# Substitutions in a minibinder against [ribosomal protein bS18]-alanine N-acetyltransferase

The target was [ribosomal protein bS18]-alanine N-acetyltransferase from Pseudomonadota.

Target sequence: MVRKFSESESISRDGLTEQIRPMQPGDVPAVLSIERRSYHFPWSETIFRDCMRAGYFCRVLEREGIVRGYGIMSVGAGESHMLNLCVDPGYRREGCARKLLGLLIQQARVAGAESMYLEVRPSNIAAINLYNSIGFNEIHVRPDYYPAESGREDALVLGRDLTFFV

Starting binder sequence: MVELILDESKSKGNTKVYTTNDGKHTVTITVKRYDDDDDDDDEDVYGRREALVDIDGKEYFLPLGYATKKAAKAQLKRSVTIILKQ

All structures and effects described here were computed, and none was measured experimentally.

## The binder's strands

The first variant put phenylalanine in place of the binder's Leu62, which lay on strand 4 against target Asp50, Ala54 and Tyr56. It was predicted to impair binding and was dropped. The ring kept those partners, but binder Tyr60 and Ile82 lost target Arg53 and Gly55, respectively, suggesting that its bulk disturbed nearby packing.

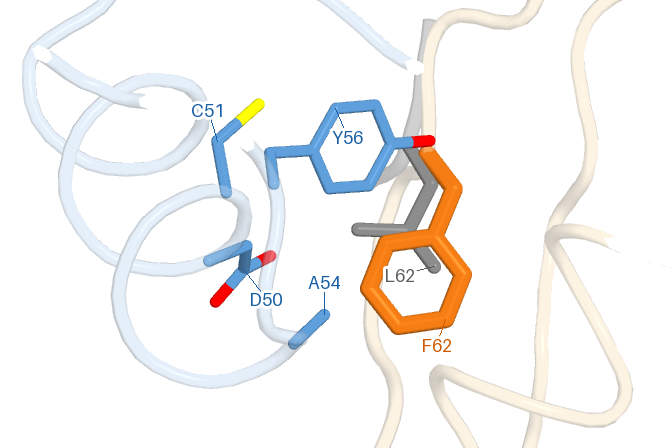
Phenylalanine (orange) in place of binder Leu62 (gray), with target Asp50, Ala54 and Tyr56 (blue). These views use one predicted model apiece and draw its polar contacts as dashes; the text follows the consensus of the predictions, so the two can differ.

Also on strand 4, arginine went in place of Pro63, valine in place of Ala67 and glycine in place of Thr68. Proline had nestled among target Trp43, Ile47, Cys51, Tyr56 and Leu83, alanine had touched target His81, and threonine had hydrogen-bonded to target Glu79. Predicted binding was about the same, so the starting design stayed. Valine still met His81, while glycine lost Glu79. Arginine retained Trp43 and Ile47, its aliphatic stem perhaps partly replacing proline.

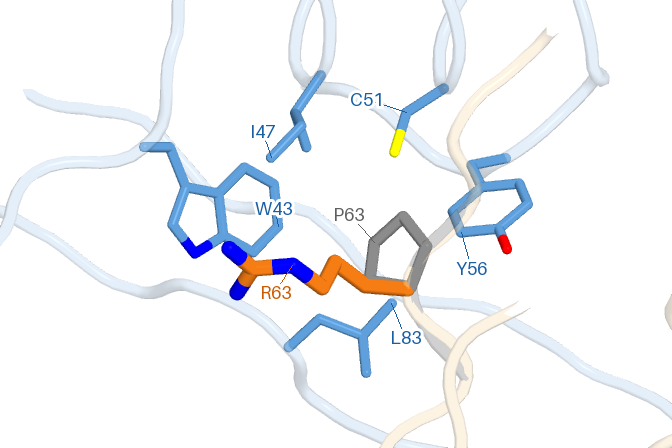
Arginine in place of binder Pro63, with target Trp43, Ile47 and Tyr56.

The next variant carried tryptophan in place of Arg48 on strand 3, histidine in place of Tyr66 and threonine in place of Ala67. On the target, arginine had formed a salt bridge with Glu119, tyrosine had touched Glu119, His140, Arg142 and Val157, and alanine had met His81. The predicted effect was neutral, and nothing was kept. Tryptophan lay against target Arg142 and hydrogen-bonded to Tyr145, possibly offsetting the lost salt bridge.

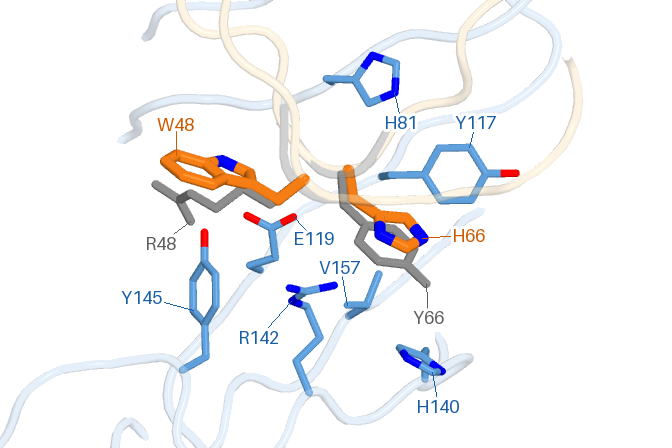
Histidine and tryptophan in place of binder Tyr66 and Arg48, with target Glu119, Arg142 and Tyr145.

## The helix and the adjoining strands

Isoleucine went in place of the binder's helix residue Gln75, which had touched target Tyr56 and Ser74 and hydrogen-bonded to the Val75 backbone. This was predicted to stabilize the complex and became the best design so far. Isoleucine gave up the hydrogen bond but extended the packing to target Val75 and Gly76, so it may have fitted this surface more closely.

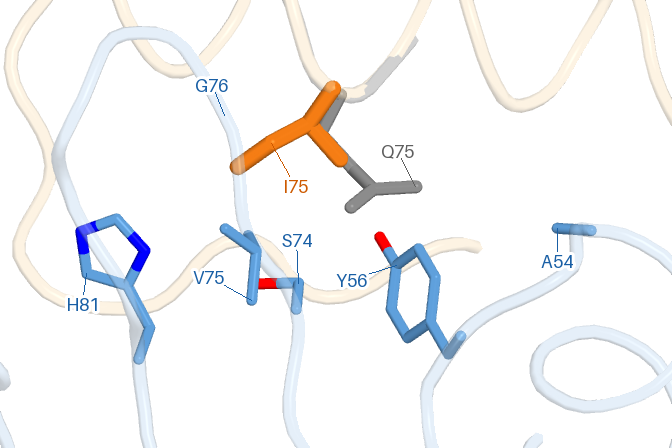
Isoleucine in place of binder Gln75, with target Tyr56, Ser74, Val75 and Gly76.

On that background, valine was tried in place of binder Tyr66, whose ring rested on target His140 and Val157. Predicted binding hardly changed, and tyrosine stayed. Valine touched target Val157 and made a backbone hydrogen bond with Glu119, suggesting that the ring was dispensable.

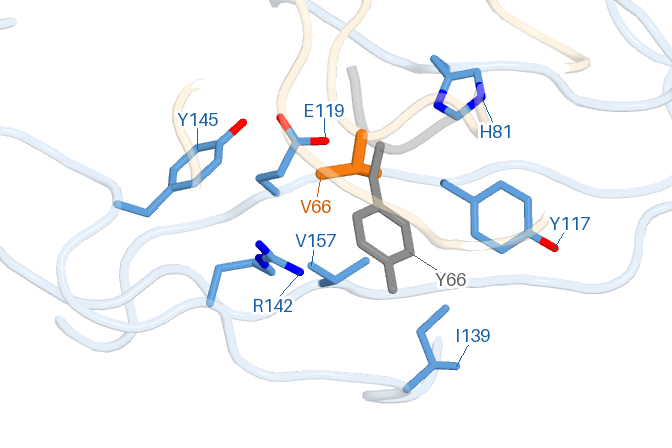
Valine in place of binder Tyr66, with target His81, Glu119 and Val157.

Another variant combined tryptophan in place of loop residue Tyr34, aspartate in place of Thr68 and lysine in place of helix residue Ala71. Tyrosine had made a backbone hydrogen bond with target Arg142, and the other two had contacted target Glu79. The predicted effect was negative, and the set was discarded. Lysine formed a salt bridge with Glu79, but aspartate had no lasting contact and tryptophan only grazed the target. Repulsion between aspartate and Glu79 may have contributed, though no substitution was isolated.

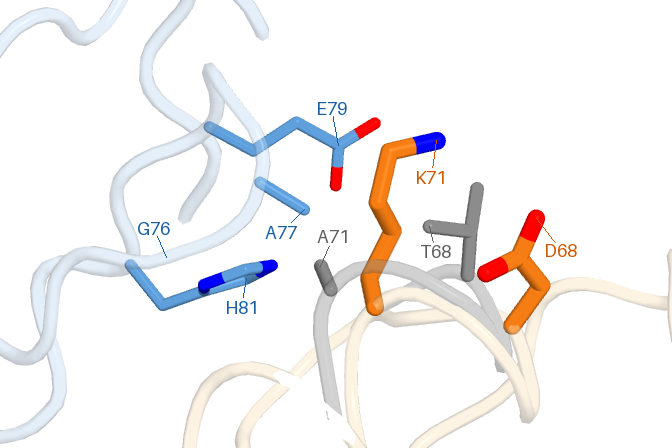
Lysine and aspartate in place of binder Ala71 and Thr68, with target Ala77 and Glu79.

Asparagine then went in place of binder Ile75, which covered target Tyr56 and Ser74 through Gly76. The computed outcome was about equal, and isoleucine was retained. Asparagine packed less widely but hydrogen-bonded to Tyr56, which may have compensated. Hydrophobicity alone therefore seemed unlikely to explain the earlier gain.

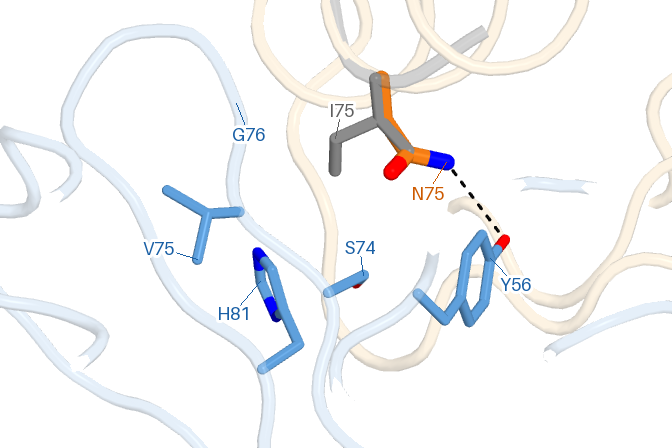
Asparagine in place of binder Ile75, with target Tyr56 and Ser74.

On the binder's strands, tyrosines went in place of Arg48 and Leu64, with methionine in place of Ala67. In the best design so far, arginine hydrogen-bonded to target Tyr145, leucine skimmed the patch around target Tyr56 and Leu83, and alanine met target His81. Binding was predicted to stay similar, and none was adopted. Both tyrosines made only glancing contact and methionine kept His81, so the added bulk apparently found little to grip.

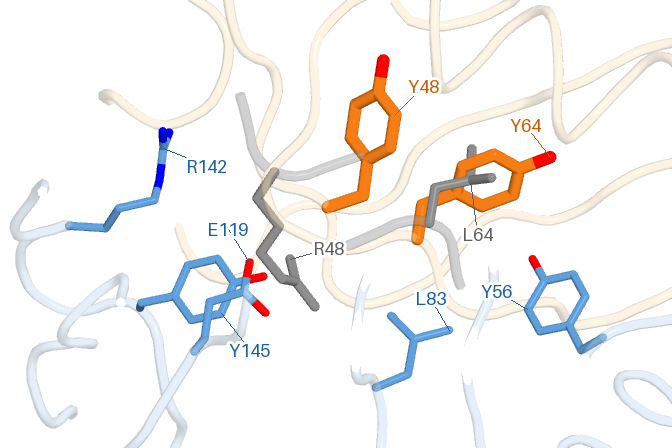
Tyrosines in place of binder Arg48 and Leu64, with target Tyr56, Leu83 and Tyr145.

Tyrosine in place of Leu64 recurred with threonine in place of Pro63 and isoleucine in place of Ala67, at binder positions facing the target's Trp43 pocket and His81. This variant was predicted to destabilize the complex greatly and was rejected. Threonine kept the backbone hydrogen bond to target Tyr56 but packed only against Trp43. Since Tyr64 had been tolerated before, poor pocket filling seemed a plausible cause, although isoleucine or the combination could also have been responsible.

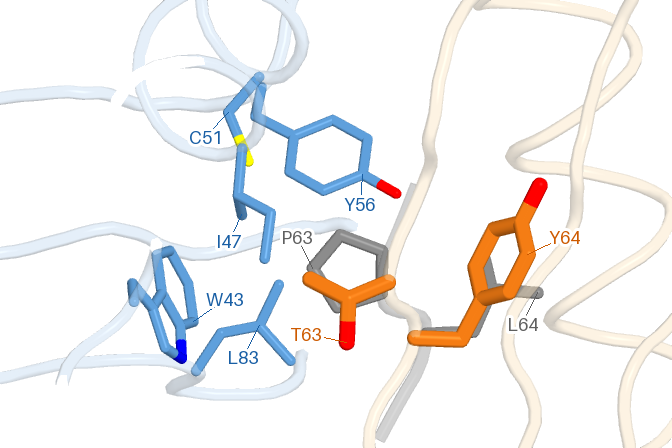
Threonine and tyrosine in place of binder Pro63 and Leu64, with target Trp43, Ile47 and Tyr56.

Near the end of the binder's helix, leucine went in place of Ile83, which touched target Ala54. The predicted effect was negligible, and isoleucine remained. Leucine kept Ala54 and also reached target Arg53, so either aliphatic shape seemed to serve.

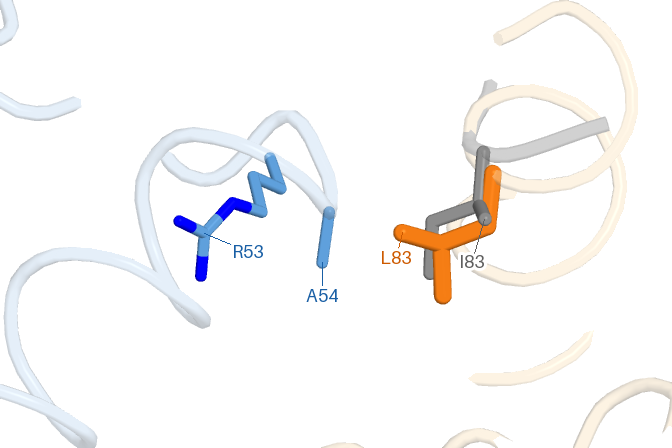
Leucine in place of binder Ile83, with target Arg53 and Ala54.

## The target surface around Arg142

Histidine in place of binder Tyr66, the neighbor of target His140 and Val157, was next tested alone. Predicted binding was essentially unchanged, and it was not kept. Histidine touched target Glu119, Arg142 and Val157. Like valine, it shifted the backbone hydrogen bond from target His81 to Glu119, suggesting an adaptable site.

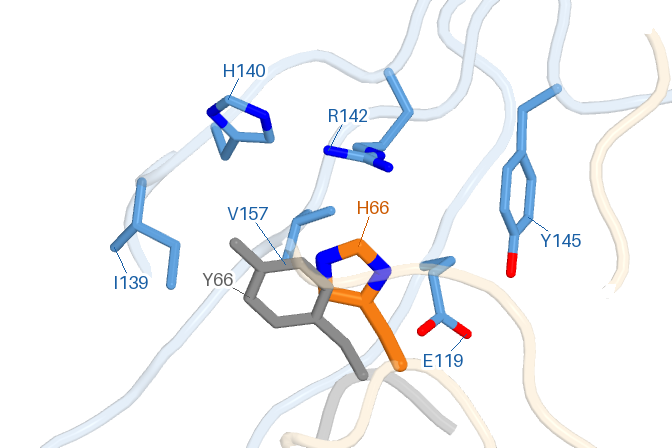
Histidine in place of binder Tyr66, with target Glu119, Arg142 and Val157.

Leucine in place of Arg48, tryptophan in place of Leu64 and asparagine in place of Tyr66 came together. These binder residues had respectively bonded to target Tyr145, brushed Tyr56 and rested on Val157. The predicted effect was strongly negative, and the variant was abandoned. It could not be placed reliably on the target, so contacts could not explain the loss.

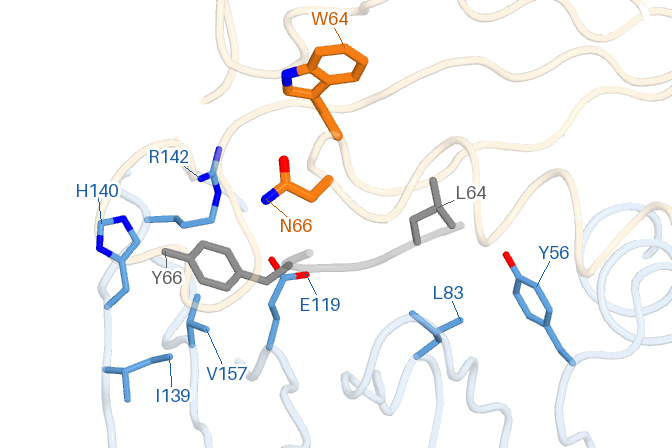
Asparagine and tryptophan in place of binder Tyr66 and Leu64, overlaid on the earlier design's pose, with target Tyr56, Leu83 and Val157.

Alanine in place of Asp22 on strand 1 was combined with leucine in place of Tyr34 and phenylalanine in place of Arg48. Aspartate had lacked a stable partner, tyrosine had made its backbone bond with target Arg142, and arginine had engaged target Tyr145. The variant was predicted to improve binding and became the best design so far. Alanine stayed uninvolved and leucine preserved the backbone bond, while phenylalanine spread across target Glu119, His140, Arg142, Tyr145 and Val157. That packing may have outweighed the lost salt bridge between binder Asp35 and target Arg142, but the substitutions were not tested separately.

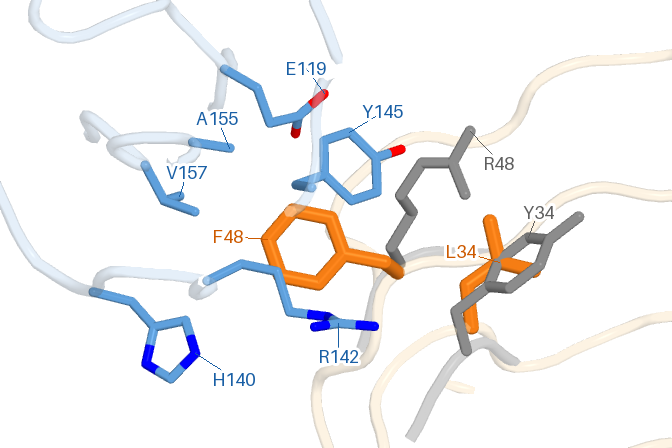
Phenylalanine and leucine in place of binder Arg48 and Tyr34, with target His140, Arg142 and Tyr145.

## The target's acidic Asp50 and Glu79

Leucine went in place of binder Glu59, a strand 4 residue that scarcely reached target Asp50. No clear change in binding was predicted, and glutamate stayed. Leucine was similarly remote, probably too far away for removal of the charge to matter.

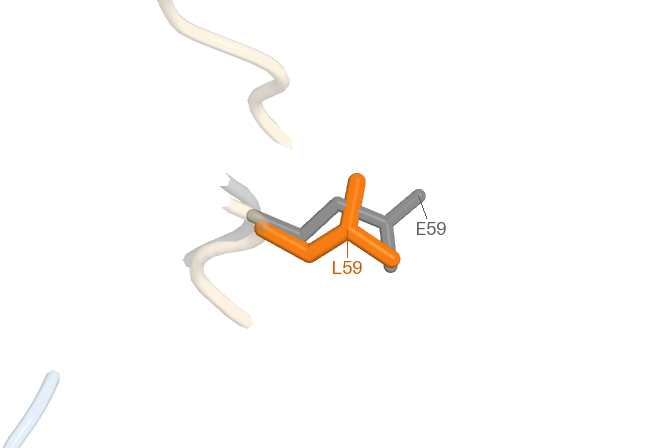
Leucine in place of binder Glu59, with no target residue near enough to draw.

Threonine was tried in place of binder Ala71, which leaned on target Glu79. Predicted stability was comparable, and alanine was kept. Threonine and binder Tyr46 gained hydrogen bonds to Glu79 while binder Thr68 lost its hold there, apparently an even exchange.

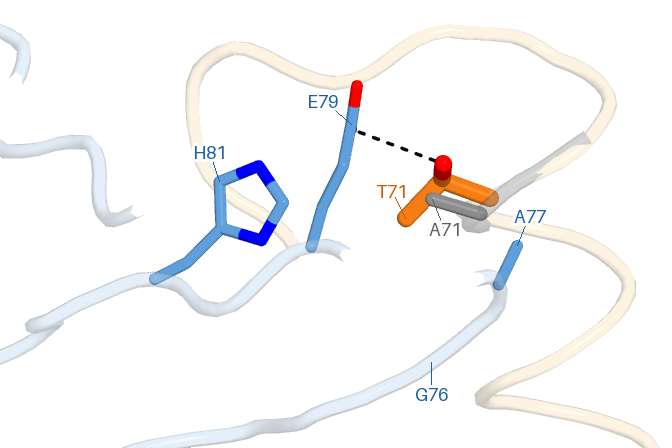
Threonine in place of binder Ala71, with target Ala77 and Glu79.

## The whole interface

The best design overall carried alanine in place of Asp22, leucine in place of Tyr34, phenylalanine in place of Arg48 and isoleucine in place of Gln75. It was predicted to bind better than the start, with a confidently modelled interface.

Final binder sequence: MVELILDESKSKGNTKVYTTNAGKHTVTITVKRLDDDDDDDDEDVYGFREALVDIDGKEYFLPLGYATKKAAKAILKRSVTIILKQ

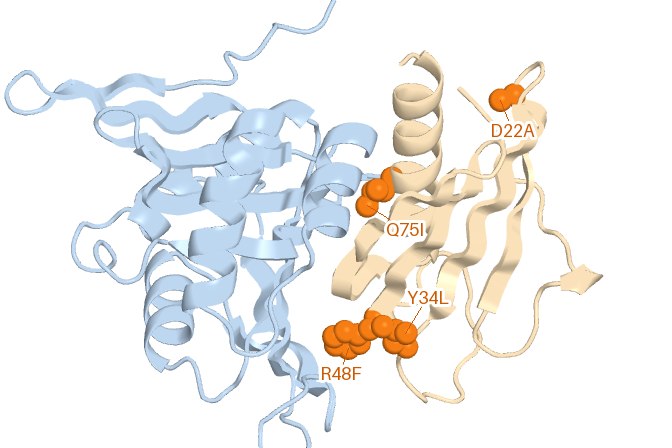
The final complex, with the target pale blue, the binder pale orange and the substituted side chains as orange spheres.

The predictions favored well-fitted packing at three binder positions: proline at 63 in the target's Trp43 pocket, isoleucine at 75 against target Tyr56, and phenylalanine at 48 beside target Tyr145, though this last came only within a combination. Asparagine served about equally at 75, and arginine was tolerated at 63 alongside other substitutions. Binder position 66 supplied backbone hydrogen bonding and accepted tyrosine, histidine or valine.

The predictions disfavored phenylalanine in place of binder Leu62. They also argued against the combinations that put threonine at 63, brought aspartate at 68 near target Glu79, or joined tryptophan at 64 with leucine at 48 and asparagine at 66.